Student: The target is proteasome assembly chaperone 3 from Agaricomycetes fungi, or possibly one domain of it. Where does our nanobody sit on it?

Target sequence: MLEDVATDVVVQQFADRILVLVTQLGKVGSLIQASIPPTSVLPSVPPPNPNEPEIRPLPPPPPAIQLTPLFGTAPSEHMQTMHSLYVSQIATIVWVTKAQGIAEGTPRRNVVVGIALKRKPEGLSDSGRPYEKAVFCGVMDMLREILES

Starting nanobody: EVQLVESGGGVVQPGGSLRLSCAASGFTSNAQIMYWYRQAAGIERELIASILPNGEPLYVDSVKGRFTISRDNSENTMYLQMNSLRAEDTGLYYCAALEFAEEGGYWTPVGKYWGQGTLVTVSS

Tutor: It covers strands bearing the target's Gln12, Leu31 and Phe71, and loops that include Phe14 to Arg17 and Leu25 to Gly29. Numbering is sequential along each chain, not an antibody scheme. All structures and binding effects here are model predictions, so experiments might show something different.

Student: Call the best design so far the parent. The first round's replacement is L58M in the binder's CDR2, where leucine rests against the target's Phe14 and Arg17. What happens?

Tutor: Predicted affinity is lower. Methionine reaches the same partners, but its flexible chain may fit them less snugly than branched leucine.

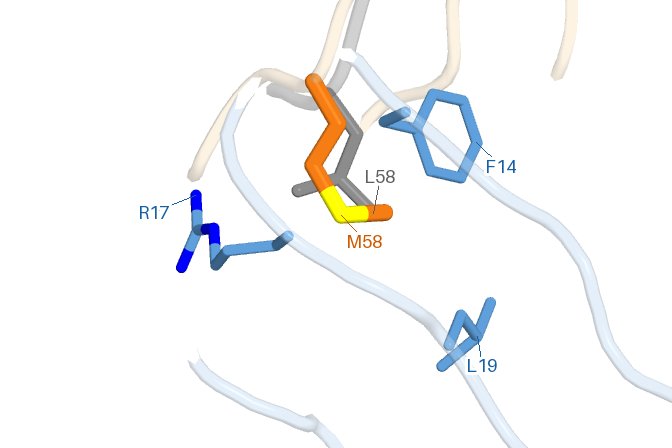
L58M beside the target's Phe14, Arg17 and Leu19, with the old side chain gray, the new one orange and target residues blue. Here and below, any dashes link polar atoms that lie close in one sampled model; the discussion ignores those that don't recur across predictions.

Student: What about W107Y in CDR3? The tryptophan touches the target's Phe71 and shares a backbone hydrogen bond with its Val28.

Tutor: This is computed to be favorable, and it becomes the parent. Tyrosine gives up both interactions and only grazes the target's Leu25, so its contacts don't explain the gain. Perhaps the smaller ring lets the loop settle differently.

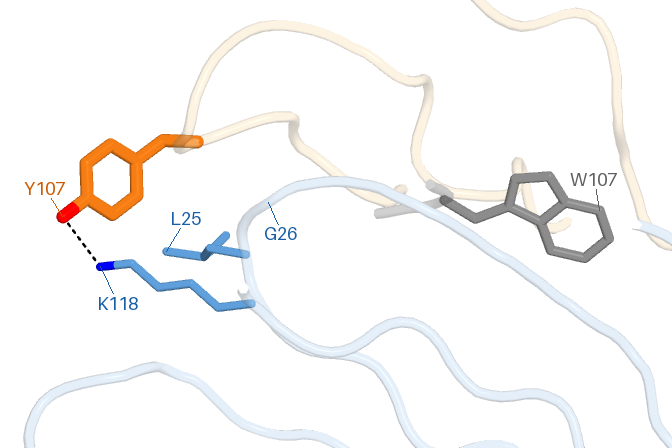
W107Y near the target's Leu25, Gly26 and Lys118, with the old binder overlaid on the new pose.

Student: In CDR2, Pro53 lies against the target's Leu31 and Phe71. How does P53G fare?

Tutor: Predicted affinity is far lower, and the binder cannot be placed reliably. Glycine probably costs both a nonpolar contact and the stiffness that proline gives the loop.

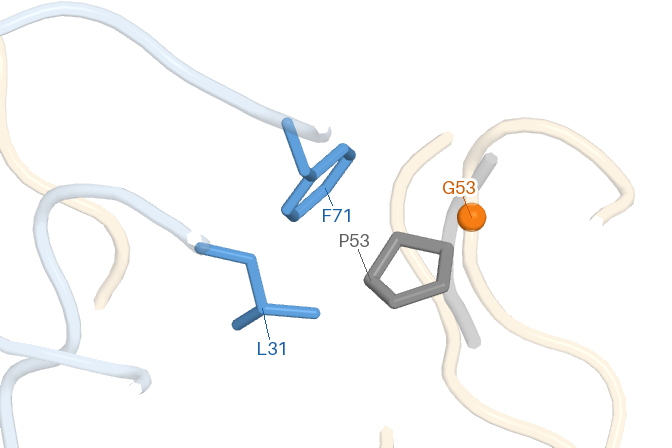
P53G with the target's Leu31 and Phe71.

Student: Pro109 in CDR3 has no consistent contact with the target. What does P109L do?

Tutor: It is computed to be strongly unfavorable, despite a new backbone hydrogen bond to the target's Gly26. Proline restricts backbone rotation, so it may be holding CDR3 in a useful shape.

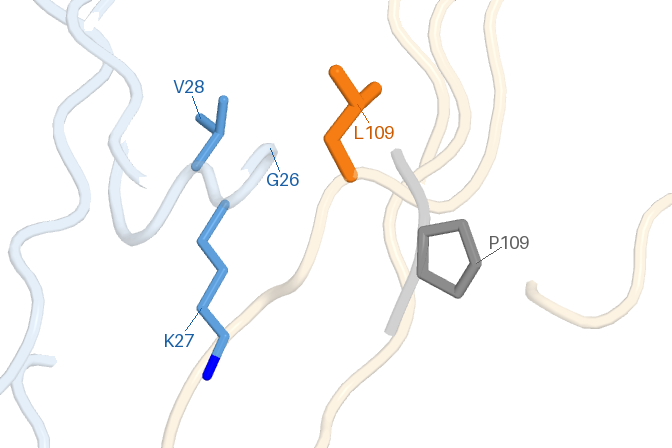
P109L overlaid near the target's Gly26, Lys27 and Val28.

Student: Next, E102S and Y106V come together in CDR3. In the current parent, neither old residue steadily touches the target.

Tutor: Predicted affinity is higher, so both join Tyr107 in the parent. Neither new residue makes a lasting contact, which leaves the gain unexplained. Loop shape or charge could matter, but neither replacement can take the credit alone.

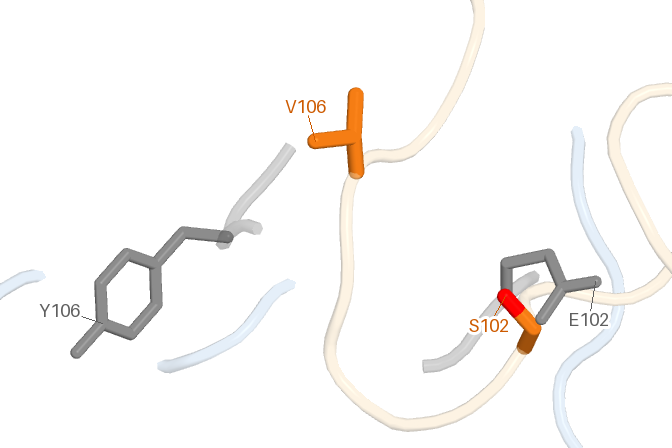
Y106V and E102S overlaid, with no target residue near enough to draw.

Student: Now the binder's Thr108 hydrogen-bonds to the target's Lys27, and Pro109 brushes the target's Leu25. What comes of T108K with P109L?

Tutor: The pair is computed to be very unfavorable. Lys108 lies along the target's Gly26 and Lys27, and Leu109 bonds to the Gly26 backbone. The binder shifts, gaining contacts that include a salt bridge from its Lys112 to the target's Asp8. However, its Leu52, Leu98 and Phe100 leave the target's Leu31, Val28 and Gly29, respectively, which apparently costs more.

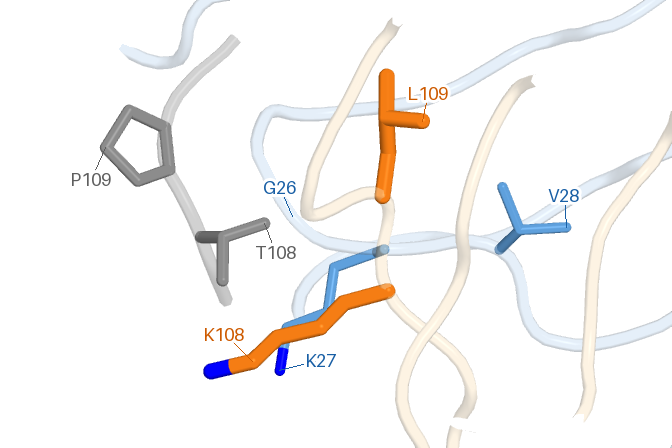
T108K and P109L overlaid beside the target's Gly26, Lys27 and Val28.

Student: Suppose T108K comes with V106Y instead, changing that hydrogen-bonding threonine and a valine with no regular partner.

Tutor: Predicted affinity is essentially unchanged, and the parent stays. Tyr106 lightly meets the target's Pro75 and Arg119, while Lys108 skims its Lys27. The binder's Ala101 loses a backbone hydrogen bond with the target's Val28, so gains and losses may cancel.

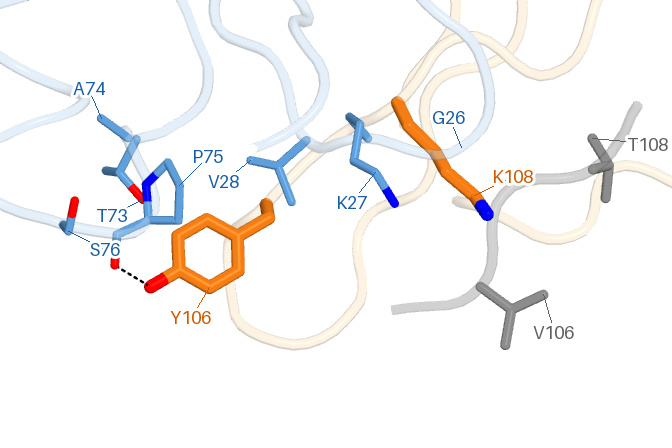
T108K and V106Y overlaid near the target's Gly26 to Val28 and Thr73 to Ser76.

Student: And T108K alone, replacing the threonine bonded to the target's Lys27?

Tutor: That lowers predicted affinity. Lys108 finds no stable partner, the pose moves, and the binder's Leu98 and Phe100 lose contacts along the target's Val28 to Ser30. A short hydroxyl group probably suits Lys27 better than another positive charge. Tyr106 seems to have offset that cost in the previous round.

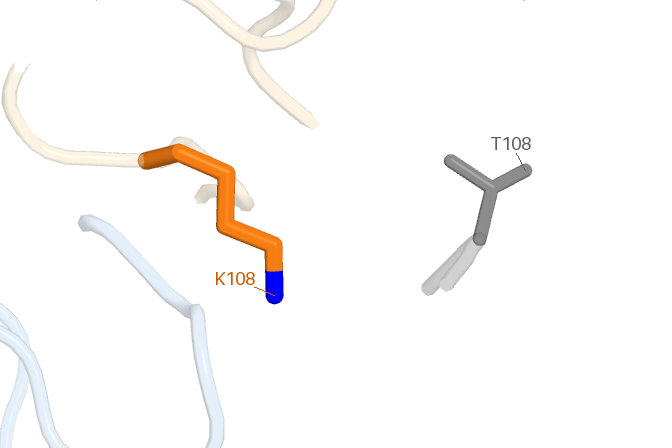
T108K overlaid, with no target residue within drawing range.

Student: How about P53A with A101L? The proline meets the target's Leu31 and Phe71, while the CDR3 alanine touches its Lys27 and bonds to its Val28 backbone.

Tutor: Together they are computed to be highly unfavorable, and no dependable pose emerges. Alanine may cover too little of the hydrophobic patch, or leucine may crowd the backbone pairing, but this round cannot separate the two.

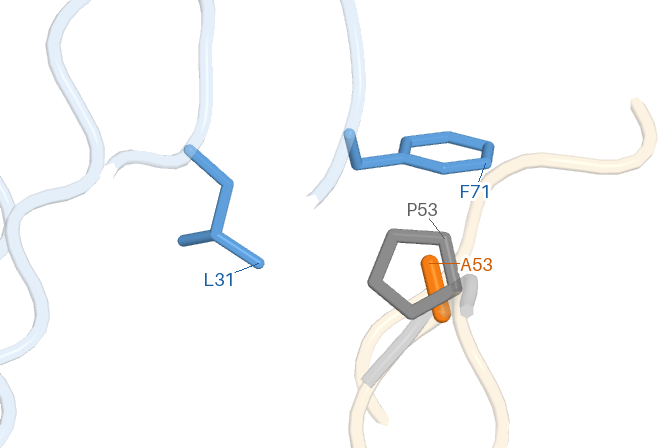
P53A with the target's Leu31 and Phe71.

Student: What does P109L do by itself in this parent, where the proline just reaches the target's Leu25?

Tutor: Again, predicted affinity is much lower. Leucine contacts the target's Gly26 in a shifted pose. The binder's Val106 and Tyr107 gain contacts while its Leu52, Leu98 and Phe100 lose some, supporting the idea that proline organizes the loop.

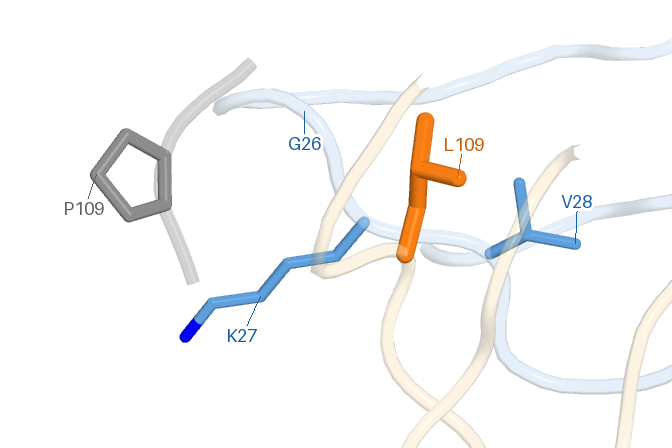
P109L overlaid by the target's Gly26, Lys27 and Val28.

Student: Then come P53F and V110N. The proline sits against the target's Leu31 and Phe71, and the CDR3 valine grazes its Leu25 and Gly26.

Tutor: This combination is computed to be strongly unfavorable. Phe53 keeps proline's partners, but Asn110 has no persistent contact, and the binder's Leu98 and Phe100 lose packing. Either extra bulk at 53 or polarity at 110 could be responsible.

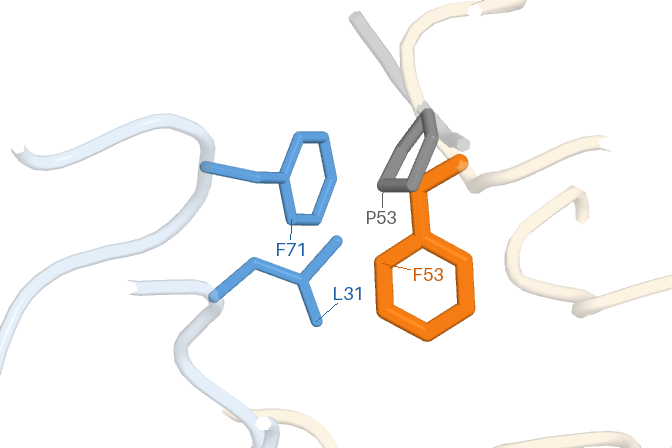
P53F beside the target's Leu31 and Phe71.

Student: Leu98 in CDR3 leans on the target's Val28. What follows from L98N?

Tutor: Lower predicted affinity. Asparagine only brushes the target's Leu21, and the binder's Tyr35 loses its hydrogen bond and packing with the target's Gln12. A polar amide is probably a poor match for this greasy spot.

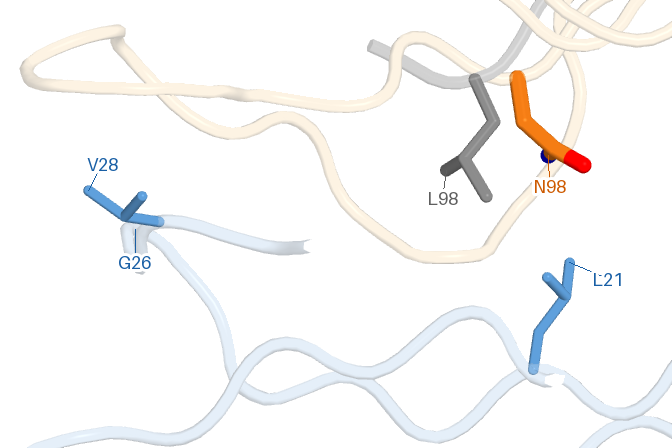
L98N among the target's Leu21, Gly26 and Val28.

Student: What about A101Q with T108Y? Both old residues contact the target's Lys27, and the alanine also pairs with its Val28 backbone.

Tutor: Predicted affinity falls sharply. Gln101 holds no steady contact, Tyr108 merely skims the target's Lys27 and Gly29, and the binder's Leu52 leaves the target's Leu31. Larger side chains may prevent close hydrogen bonding, though their separate effects are unknown.

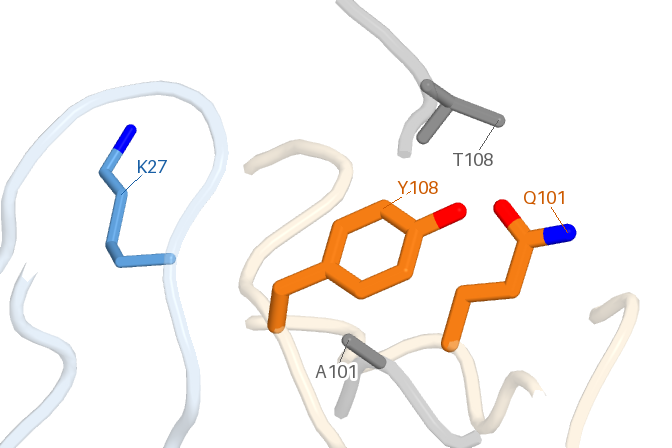
T108Y and A101Q overlaid near the target's Lys27.

Student: Another round combines A31L with P109L. Ala31 in CDR1 touches the target's Phe71, and the proline lightly meets its Leu25.

Tutor: The result is computed to be very unfavorable. Leu31 in the binder has no stable contact, while Leu109 touches and hydrogen-bonds to the target's Gly26. The pose shifts, and packing on the target's Leu31 and Val28 suffers. P109L is already very costly alone, so this says little about A31L.

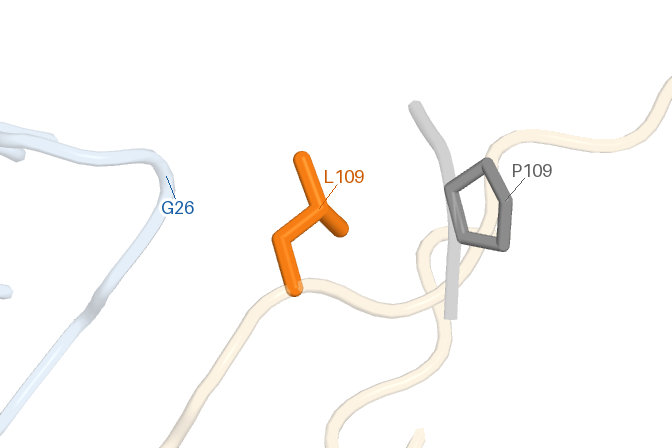
P109L overlaid next to the target's Gly26.

Student: V110I adds one carbon to the valine that grazes the target's Leu25 and Gly26. What is the effect?

Tutor: Predicted affinity is far lower. Isoleucine settles against the target's Gly26 and Lys27, but the binder's Phe100 loses the target's Gly29. Even a little extra bulk may nudge CDR3 out of place, although the contacts hardly explain so large a drop.

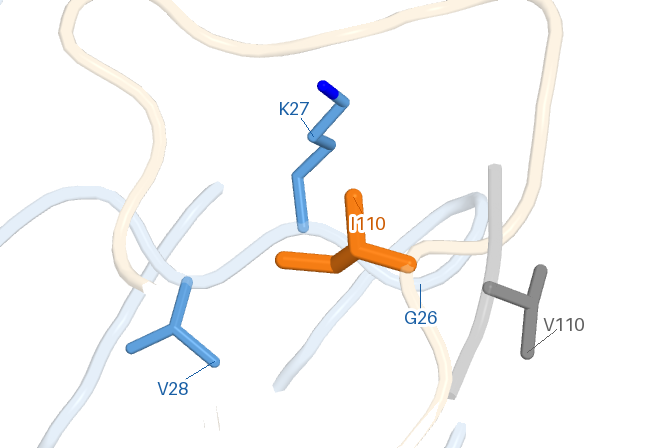
V110I overlaid beside the target's Gly26, Lys27 and Val28.

Student: And P53I, at the proline lying against the target's Leu31 and Phe71?

Tutor: It is computed to be highly unfavorable. Isoleucine keeps only Phe71, the binder's Leu98 and Phe100 lose contacts, and its Ala101 loses the backbone bond. Hydrophobicity alone seems insufficient, and proline's compact, rigid ring probably matters.

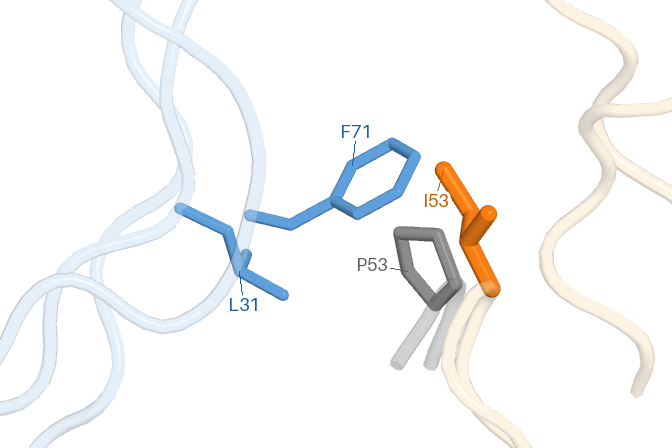
P53I with the target's Leu31 and Phe71.

Student: Glu56 in CDR2 forms a salt bridge with the target's Arg17, and Glu99 in CDR3 just reaches the target's Lys27 and Val28. What do E56W and E99D do together?

Tutor: They are computed to be unfavorable. Trp56 spreads across the target's Arg17, Gln33 and Leu70, while Asp99 keeps the same light contacts. The broader packing may not repay the lost charge pair, though the shorter side chain at 99 could also contribute.

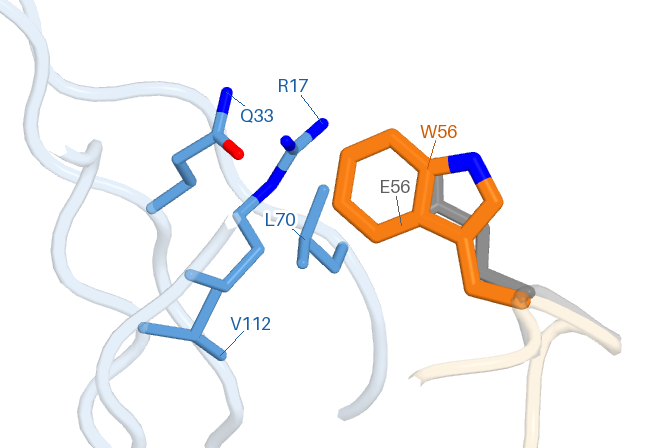
E56W beside the target's Arg17, Gln33, Leu70 and Val112.

Student: How do I33T and S50N fare together? Ile33 in CDR1 brushes the target's Leu21 and Leu31, and Ser50 in CDR2 touches its Phe14.

Tutor: Predicted affinity is much lower, with no trustworthy pose to inspect. Threonine may remove useful nonpolar surface, or asparagine may crowd Phe14, but neither is tested alone.

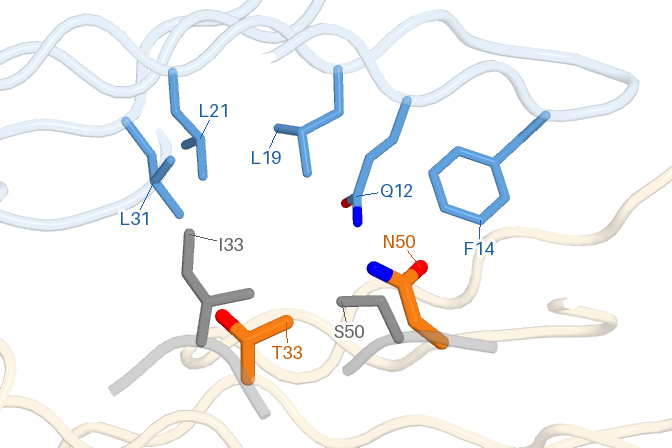
S50N and I33T among the target's Gln12, Phe14, Leu19, Leu21 and Leu31.

Student: Which design comes out best overall?

Tutor: The one from the fifth round, carrying W107Y, E102S and Y106V. Its predicted affinity is far higher than the starting nanobody's, although confidence in the modelled interface is only moderate.

Final nanobody: EVQLVESGGGVVQPGGSLRLSCAASGFTSNAQIMYWYRQAAGIERELIASILPNGEPLYVDSVKGRFTISRDNSENTMYLQMNSLRAEDTGLYYCAALEFASEGGVYTPVGKYWGQGTLVTVSS

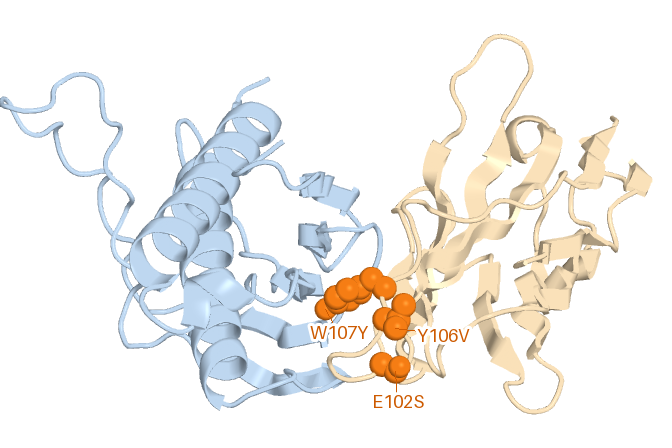
The whole final complex, with the target pale blue, the binder pale orange and the side chains changed by E102S, Y106V and W107Y as orange spheres.

Student: So what does this target want from a binder?

Tutor: The predictions favor closely fitted nonpolar side chains over the target's Val28, Leu31 and Phe71, supplied by the binder's Ala31, Leu52, Pro53, Leu98 and Phe100. Beside them, small residues seem suited to hydrogen bonding: the binder's Ala101 pairs with the target's Val28 backbone, and its Thr108 bonds to the target's Lys27.

Around the target's Phe14, the favored design places Leu47, Ser50 and Leu58, with its Tyr35 bonding to the target's Gln12 and its Tyr59 to the target's Ala15 backbone. Opposite charges complete that edge, as the binder's Glu56 and Lys64 meet the target's Arg17 and Asp16, respectively. Many of these binder positions are never varied alone, so their importance is inferred from contacts.

In CDR3, the predictions prefer tyrosine to tryptophan at 107, and favor Ser102 and Val106 as a pair. They argue against replacing the binder's Pro53, putting leucine at 109, enlarging Val110, making Leu98 polar or introducing lysine alone at 108. A new contact is often computed to be a poor trade when the existing nonpolar packing loosens with it.